# Tuning a minibinder against a Pseudomonas DUF2384 protein

The binder covers a mixed surface of helices and loops on a DUF2384 domain-containing protein from Pseudomonas, where aromatic and small nonpolar side chains sit among charged ones.

Target sequence: MDAVDLPRMSVPALMEYLRAADGVSVSLERYLQVFAMHPETLAARAGVTCRELSHTPESAPVQAFIRDALRVVLMLAESGSSLDRVIFCFRNEPLPAFDYRTAEELVSAGKTDHVLQFIESWLAGAQG

Starting binder, 87 residues: MSRRRRRRRERREAMRFLRRLQEDFFELFQELRRRGGIEDVRALFEAYRKLSRAVIKAIKSGSAEEVRRLAREALEELKRLLRELLR

Predicted complex (target, then binder):
Amino acid sequence: MDAVDLPRMSVPALMEYLRAADGVSVSLERYLQVFAMHPETLAARAGVTCRELSHTPESAPVQAFIRDALRVVLMLAESGSSLDRVIFCFRNEPLPAFDYRTAEELVSAGKTDHVLQFIESWLAGAQG
Amino acid sequence: MSRRRRRRRERREAMRFLRRLQEDFFELFQELRRRGGIEDVRALFEAYRKLSRAVIKAIKSGSAEEVRRLAREALEELKRLLRELLR
């Protein structure tokens, strides 16, 4: 039984949970669990086949998608929202400013820096 | 009411509906995660994504009739999922 308690989990605890045994990559299995993602969906998001994902989860395109997704999630968490809400919003909230694409879709499209800039602006307004 | 003003009003109403749909699905996500079922959470996310994409397509097309139809479908799907989860 996995003991991941996203509503009460801290960012450092999440990052440690996601660390793969090699100490450098992000664990695909744990990422899929935390983000409640089918492997086929992640393969599509990272631009690899399901076979490539299965055989080489530490490959550059897979790890690049996962690391960029985590960059966005970590910035969203600065709002003070719990990790379960942050992850739900990352995966599911359509952004009108980006033609109603989700942050996840934008990361998949290589638009991570645009999303981060948007979130930074949003967080600055929320502080006011 | 001018066509431009009517279209702005319809877009705002559709966005409020989409936000409500998000909130309802987030409540279900919290419930499923509390009960412990990764497959149920995955199913919820896939259902939400299908419905939200359909609503967004209707918003972009400007079809208030399609948005209302999809709203009814989303509510029925939500009721079905809720019954399964609260058993």

The binder's first helix runs past the target's D84, R85, F88 and P94. Its second helix reaches from the target's A36 loop across R91 and N92 to Y100.

All structures and outcomes here are computed predictions of the interface, not measurements. Each step makes one change to the reference, meaning the best design so far.

## Step 1: R33M

R33, on binder helix 1, lies against the target's L6 and hydrogen-bonds to the backbone of target V34. In summary, R33M is predicted to be neutral, so the reference stays.

Methionine loses the hydrogen bond and only grazes L6, which suggests that neither contact is worth much.

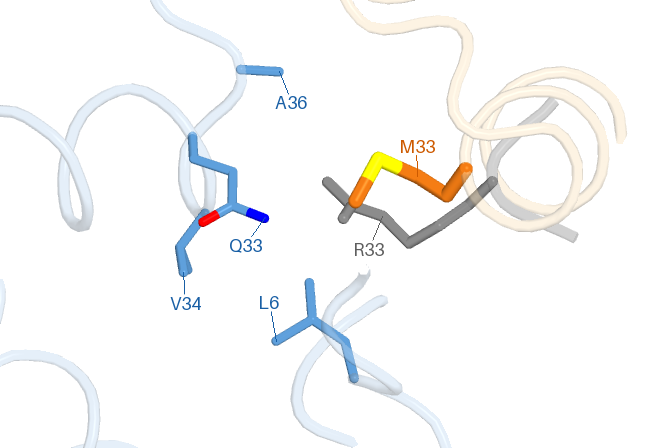
R33M near target L6 and V34, with the old side chain in gray, the new one in orange and target residues in blue. Dashes in these pictures mark polar contacts in a single prediction; only those that persist from model to model count as bonds in the text.

## Step 2: F29Y

F29, also on helix 1, rests against the target's D84 and F88. The F29Y change is predicted to help binding and becomes the reference.

Tyrosine touches the same two residues, so the contacts don't explain the gain. Possibly a ring with a hydroxyl better suits a spot between an aromatic and an acidic neighbor.

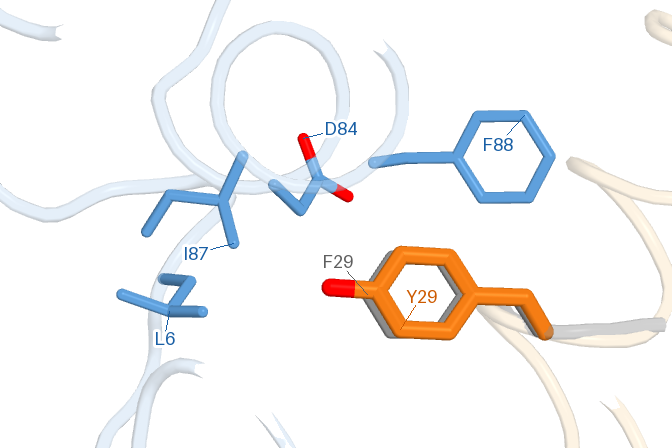
F29Y beside target D84 and F88.

## Step 3: Q22L

Q22, on helix 1, only brushes the target's F88, N92, E93 and P94. The computed effect of Q22L on binding is favorable, and it is carried forward.

Leucine sits firmly against F88, N92 and E93, while binder M15 and L18 gain contact with target P96 and P94, respectively. A branched nonpolar side chain probably fills this space better than a flexible amide.

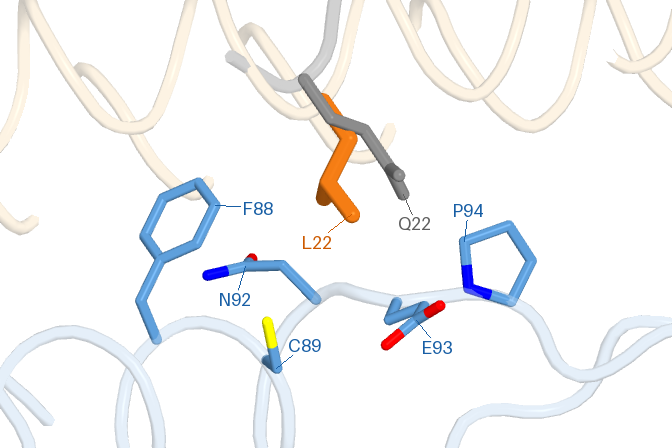
Q22L with target F88, N92, E93 and P94.

## Step 4: Y29W

Y29 lies against the target's D84 and F88. The predicted affinity of Y29W is far lower than the reference's, so tyrosine stays.

Tryptophan still touches both, but distant contacts vanish: binder M15, L18 and K60 come away from target P96, P94 and Y100, respectively. The site seems sized for a single ring, and the larger indole may shift the whole binder.

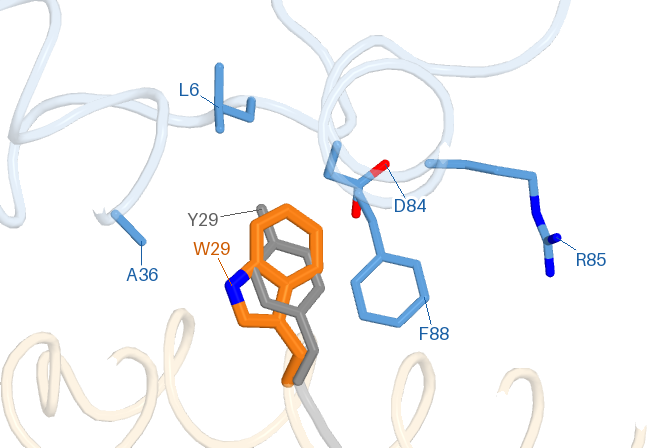
Y29W beside target D84 and F88.

## Step 5: R33L

In the reference, R33 touches the target's L6. R33L makes the modelled interaction neither stronger nor weaker, and it is not kept.

Leucine leaves L6 and makes only glancing contact with target D84, another hint that this position contributes little.

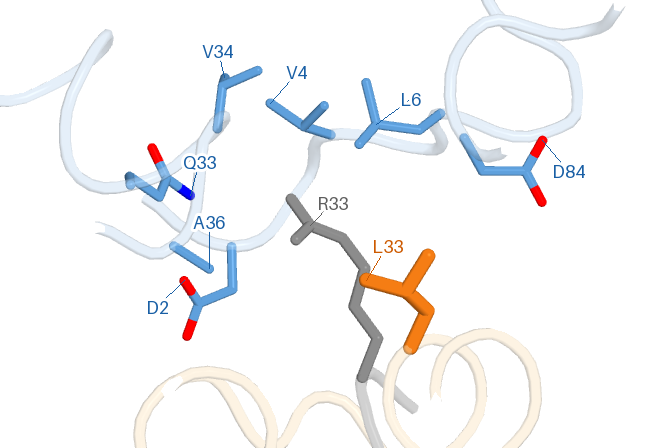
R33L with target L6, V34 and D84.

## Step 6: R35F

R35, near the end of binder helix 1, has no consistent contact with the target. The prediction for R35F comes out neutral, and arginine stays.

Phenylalanine finds no partner either. A hydrophobic ring presumably offers nothing unless there is a surface to bury it against.

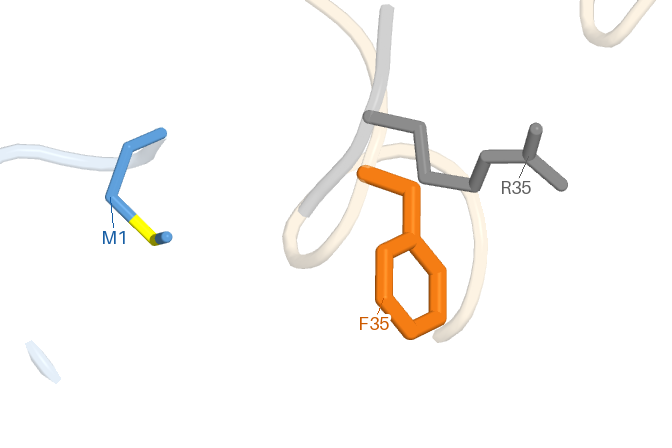
R35F with target M1.

## Step 7: R34A

The neighboring binder residue, R34, also makes no lasting target contact. The R34A change is expected to be neutral for binding, leaving the reference as it is.

Alanine likewise touches nothing on the target, so the long, charged side chain appears dispensable here.

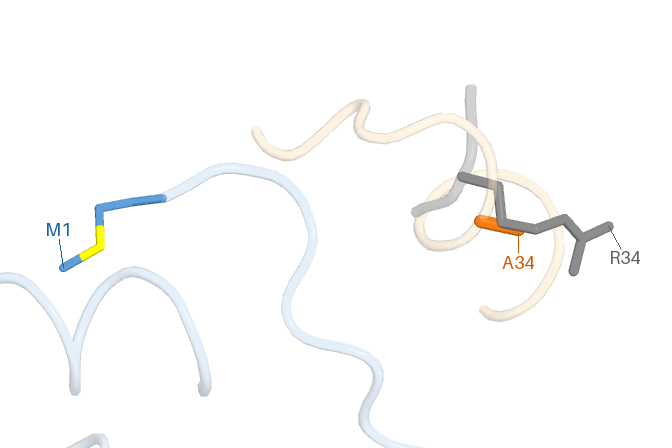
R34A with target M1.

## Step 8: F26E

F26, on helix 1, lies against the target's D84, R85 and F88. The predicted effect of F26E is unfavorable, and it is dropped.

Glutamate still touches R85 and F88 and forms a salt bridge with R85, but binder E23 loses its own bridge to that arginine. Binder Y29 gains a hydrogen bond to the D84 backbone, while Q30 loses one to D84 and M15 leaves target P96. The new ion pair probably just replaces an existing one, at the cost of the ring's broad contact.

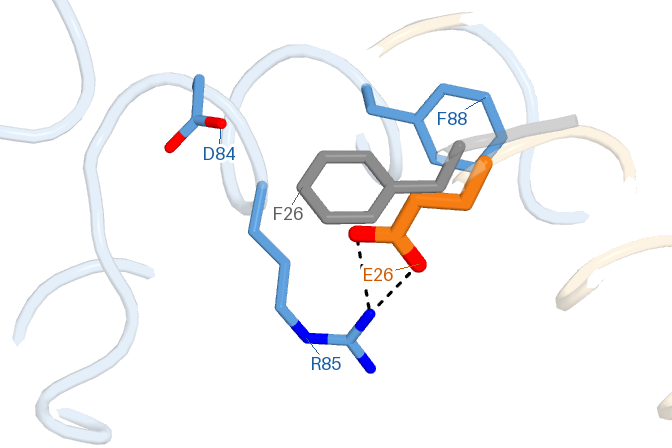
F26E with target D84, R85 and F88.

## Step 9: V41I

V41, on binder helix 2, touches the target's A36. The computed affinity of V41I is about the same as the reference's, so valine stays.

Isoleucine keeps that contact, while binder L18 and R42 lose contact with target P94 and M37, respectively. The extra carbon seems to be tolerated without reaching anything new.

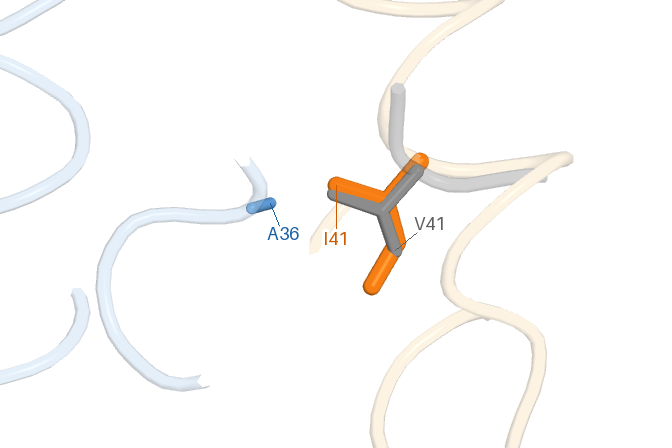
V41I beside target A36.

## Step 10: Y48K

Y48, on helix 2, rests against the target's N92. Relative to the reference, Y48K weakens the predicted interaction and is discarded.

Lysine still touches N92 and hydrogen-bonds to its backbone, and binder Y29 gains a bond to the backbone of target D84. However, binder L22 trades target F88 for P94. The tyrosine ring may be supporting the packing around it in a way that a thin, charged chain cannot.

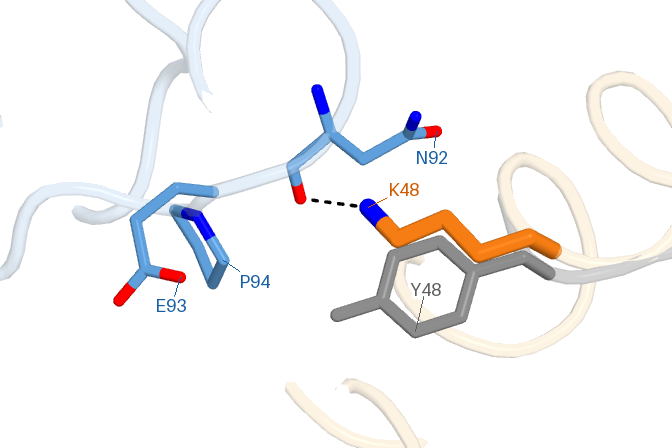
Y48K with target N92, E93 and P94.

## Step 11: F26Y

The binder's F26 ring spans target D84, R85 and F88. Overall, F26Y is a neutral change in the prediction, so phenylalanine stays.

Tyrosine keeps all three contacts and adds a hydrogen bond to D84. The ring appears to be what counts, and the new bond may only repay the cost of taking the hydroxyl out of water.

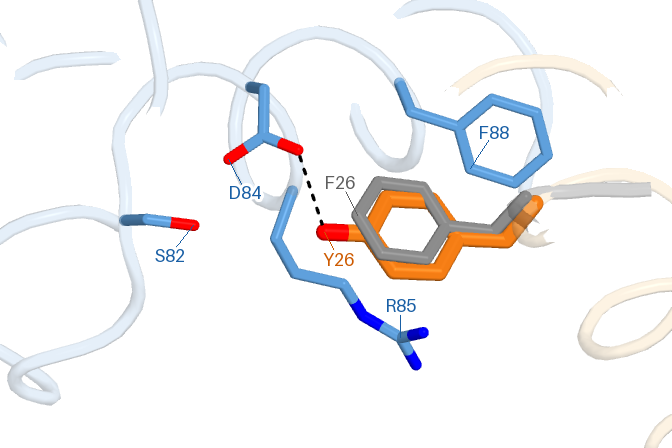
F26Y with target D84, R85 and F88.

## Step 12: F26D

Here aspartate replaces the same ring over target D84, R85 and F88. The F26D change is predicted to hurt binding badly and is not kept.

Aspartate forms a salt bridge with R85, but it sits near the like-charged D84 and misses F88. Binder Y48 picks up F88 and Y29 bonds to the D84 backbone. Meanwhile binder E23 loses its bridge to R85, and L18 and L22 leave target P94 and N92, respectively. Short reach and repulsion could explain why aspartate fares worse than glutamate.

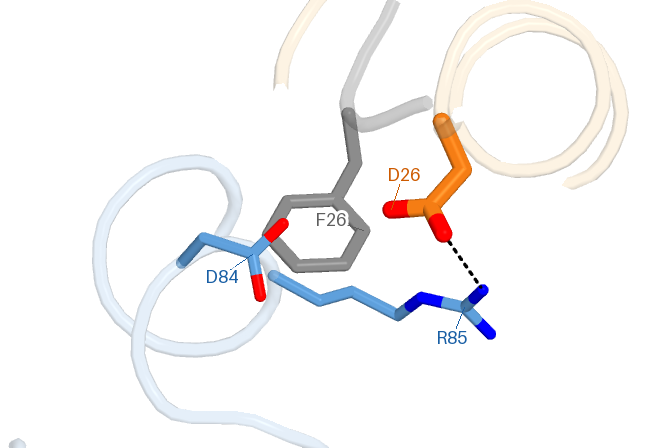
F26D near target D84 and R85, with the old binder laid onto the new pose.

## Step 13: F45N

F45, on binder helix 2, contacts the target's A36, F88, R91 and N92. The modelled effect of F45N on binding is unfavorable, so the reference stands.

Asparagine offers only a hydrogen bond to N92. That is probably too little to replace a ring that spans both the target's A36 loop and its F88 helix.

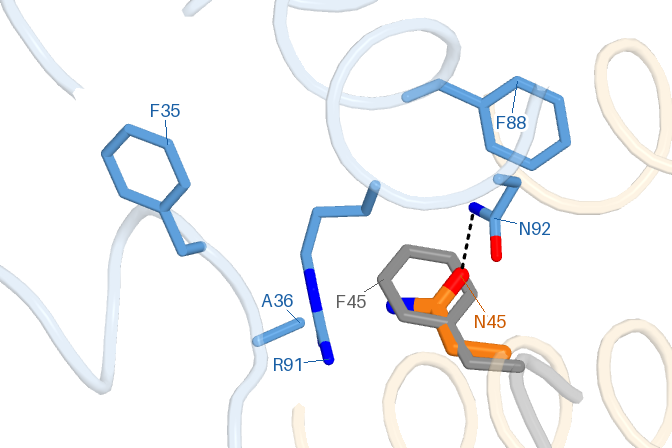
F45N with target A36, F88, R91 and N92.

## Step 14: F26K

Lysine now takes the place of F26 against target D84, R85 and F88. The predicted affinity of F26K is far below the reference's, and it is dropped.

Lysine touches F88 but brings a positive charge close to R85. Binder E23 loses its bridge to R85, and R42 leaves target M37. New hydrogen bonds from binder Y29 and Y48 to the target backbone at D84 and N92 don't compensate. Repulsion likely adds to the cost of losing the ring.

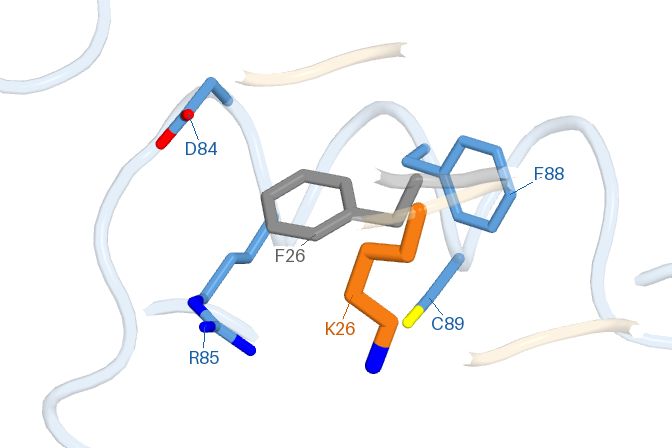
F26K with target D84, R85 and F88.

## Step 15: F26Q

Glutamine puts an uncharged amide where F26 meets target D84, R85 and F88. Compared with the reference, F26Q makes the computed interaction much weaker, so phenylalanine remains.

Glutamine touches only F88. As with lysine, binder Y29 and Y48 gain bonds to the target backbone and E23 loses its salt bridge. Since no charge is introduced, the missing ring looks like the shared problem at this position, with glutamate perhaps recovering some ground through its reach to both R85 and F88.

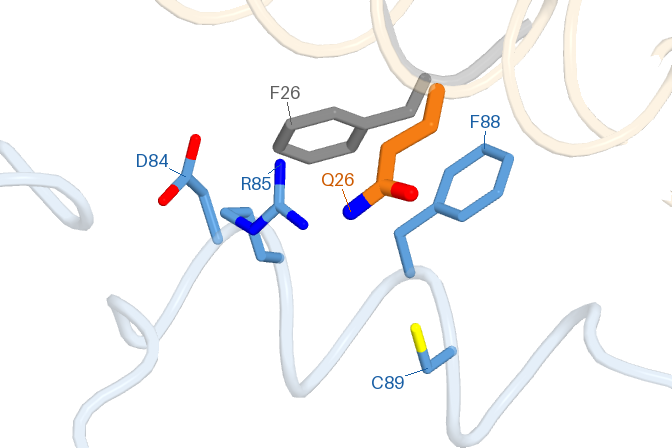
F26Q with target D84, R85 and F88.

## Step 16: R33S

Binder R33 still rests against the target's L6. The predicted result for R33S is neutral, and the reference is unchanged.

Serine makes no persistent target contact. With methionine, leucine and serine all matching arginine, the contact with L6 looks optional.

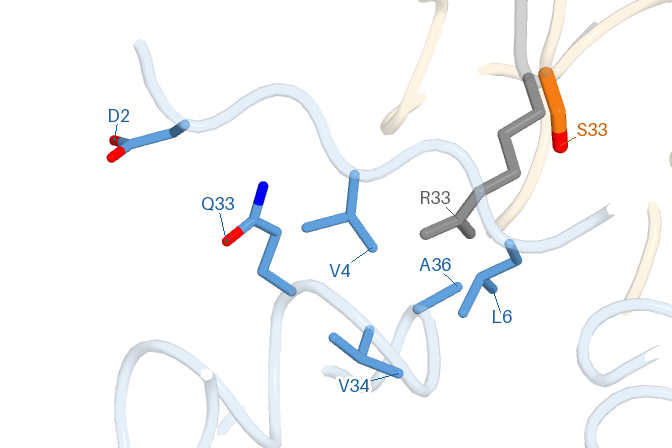
R33S near target L6 and V34.

## Step 17: F17R

F17, on binder helix 1, has no stable contact with the target. The F17R change is predicted to help binding, and this variant becomes the reference.

Arginine has no such contact either. Elsewhere, binder F25 gains target N92 and E46 gains target H38, while Y29 loses D84. The effect seems indirect, perhaps a small adjustment in how the helices sit, but the contacts don't establish a cause.

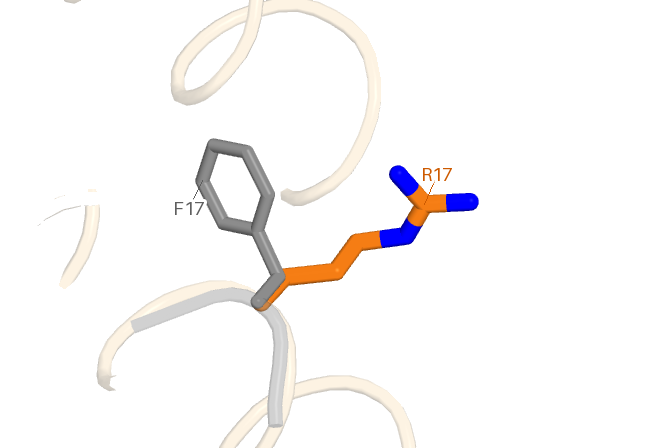
F17R, with no target residue close enough to be drawn.

## Step 18: G37M

G37 sits in the loop between binder helices 1 and 2, with no regular target contact. The expected affinity of G37M is far lower than the reference's, so glycine stays.

Methionine also stays clear of the target, yet the interface rearranges. Binder Y29 and R33 gain hydrogen bonds to the target backbone at D84 and V34, while L18 and F25 lose target Y100 and N92. Glycine can adopt backbone angles that other residues resist, so the turn may need it to position the helices.

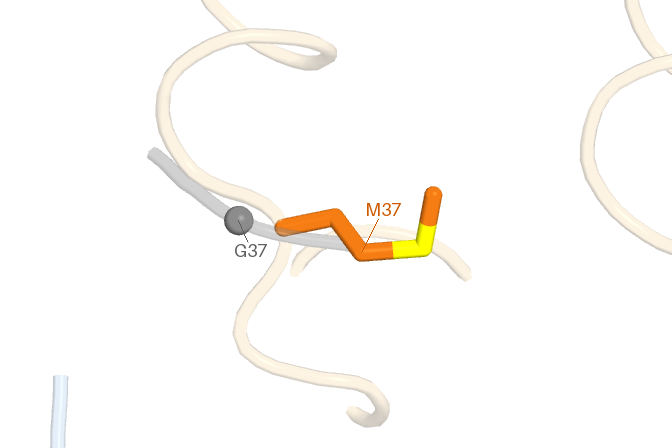
G37M, with no target residue close enough to be drawn.

## What this target wants from a binder

The best design is the one from step 17, carrying F17R, Q22L and F29Y. It is predicted to bind far better than the start, with a confidently modelled interface.

Final binder: MSRRRRRRRERREAMRRLRRLLEDFFELYQELRRRGGIEDVRALFEAYRKLSRAVIKAIKSGSAEEVRRLAREALEELKRLLRELLR

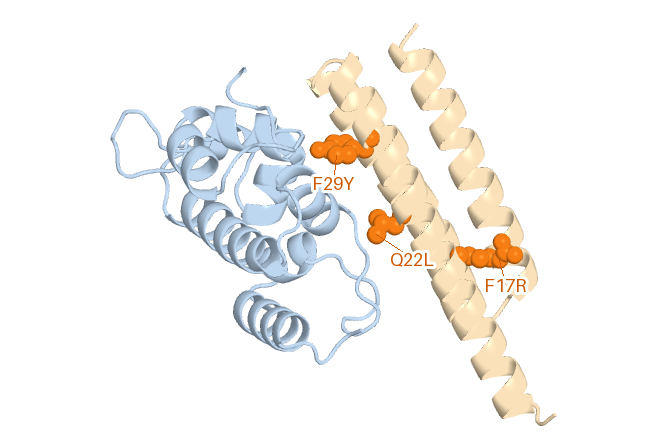
The final complex, with the target in pale blue, the binder in pale orange and the side chains that differ from the start as orange spheres.

The predictions favor a nonpolar cluster around the target's F88, built from binder L22, F25, F26, Y29 and F45. Position 22 does better with leucine than glutamine, and position 26 needs a ring, either phenylalanine or tyrosine. Position 29 prefers tyrosine, while 45 and the nearby 48 do better with their aromatics than with the polar replacements tried.

Around that cluster, binder I38, V41 and R42 cover target A36, and M15, L18 and I56 cover the stretch from target P94 to Y100. Salt bridges join binder E23 to target R85, R49 and R53 to E105, and K60 to D99. Of these, only V41 is varied, so their individual importance remains open.

Away from the contacts, the predictions favor arginine over phenylalanine at binder position 17 and glycine in the turn at 37. Positions 33 to 35 tolerate every change tried. They argue against the bulk of tryptophan at 29, and against giving up a well-seated ring to gain a hydrogen bond or salt bridge.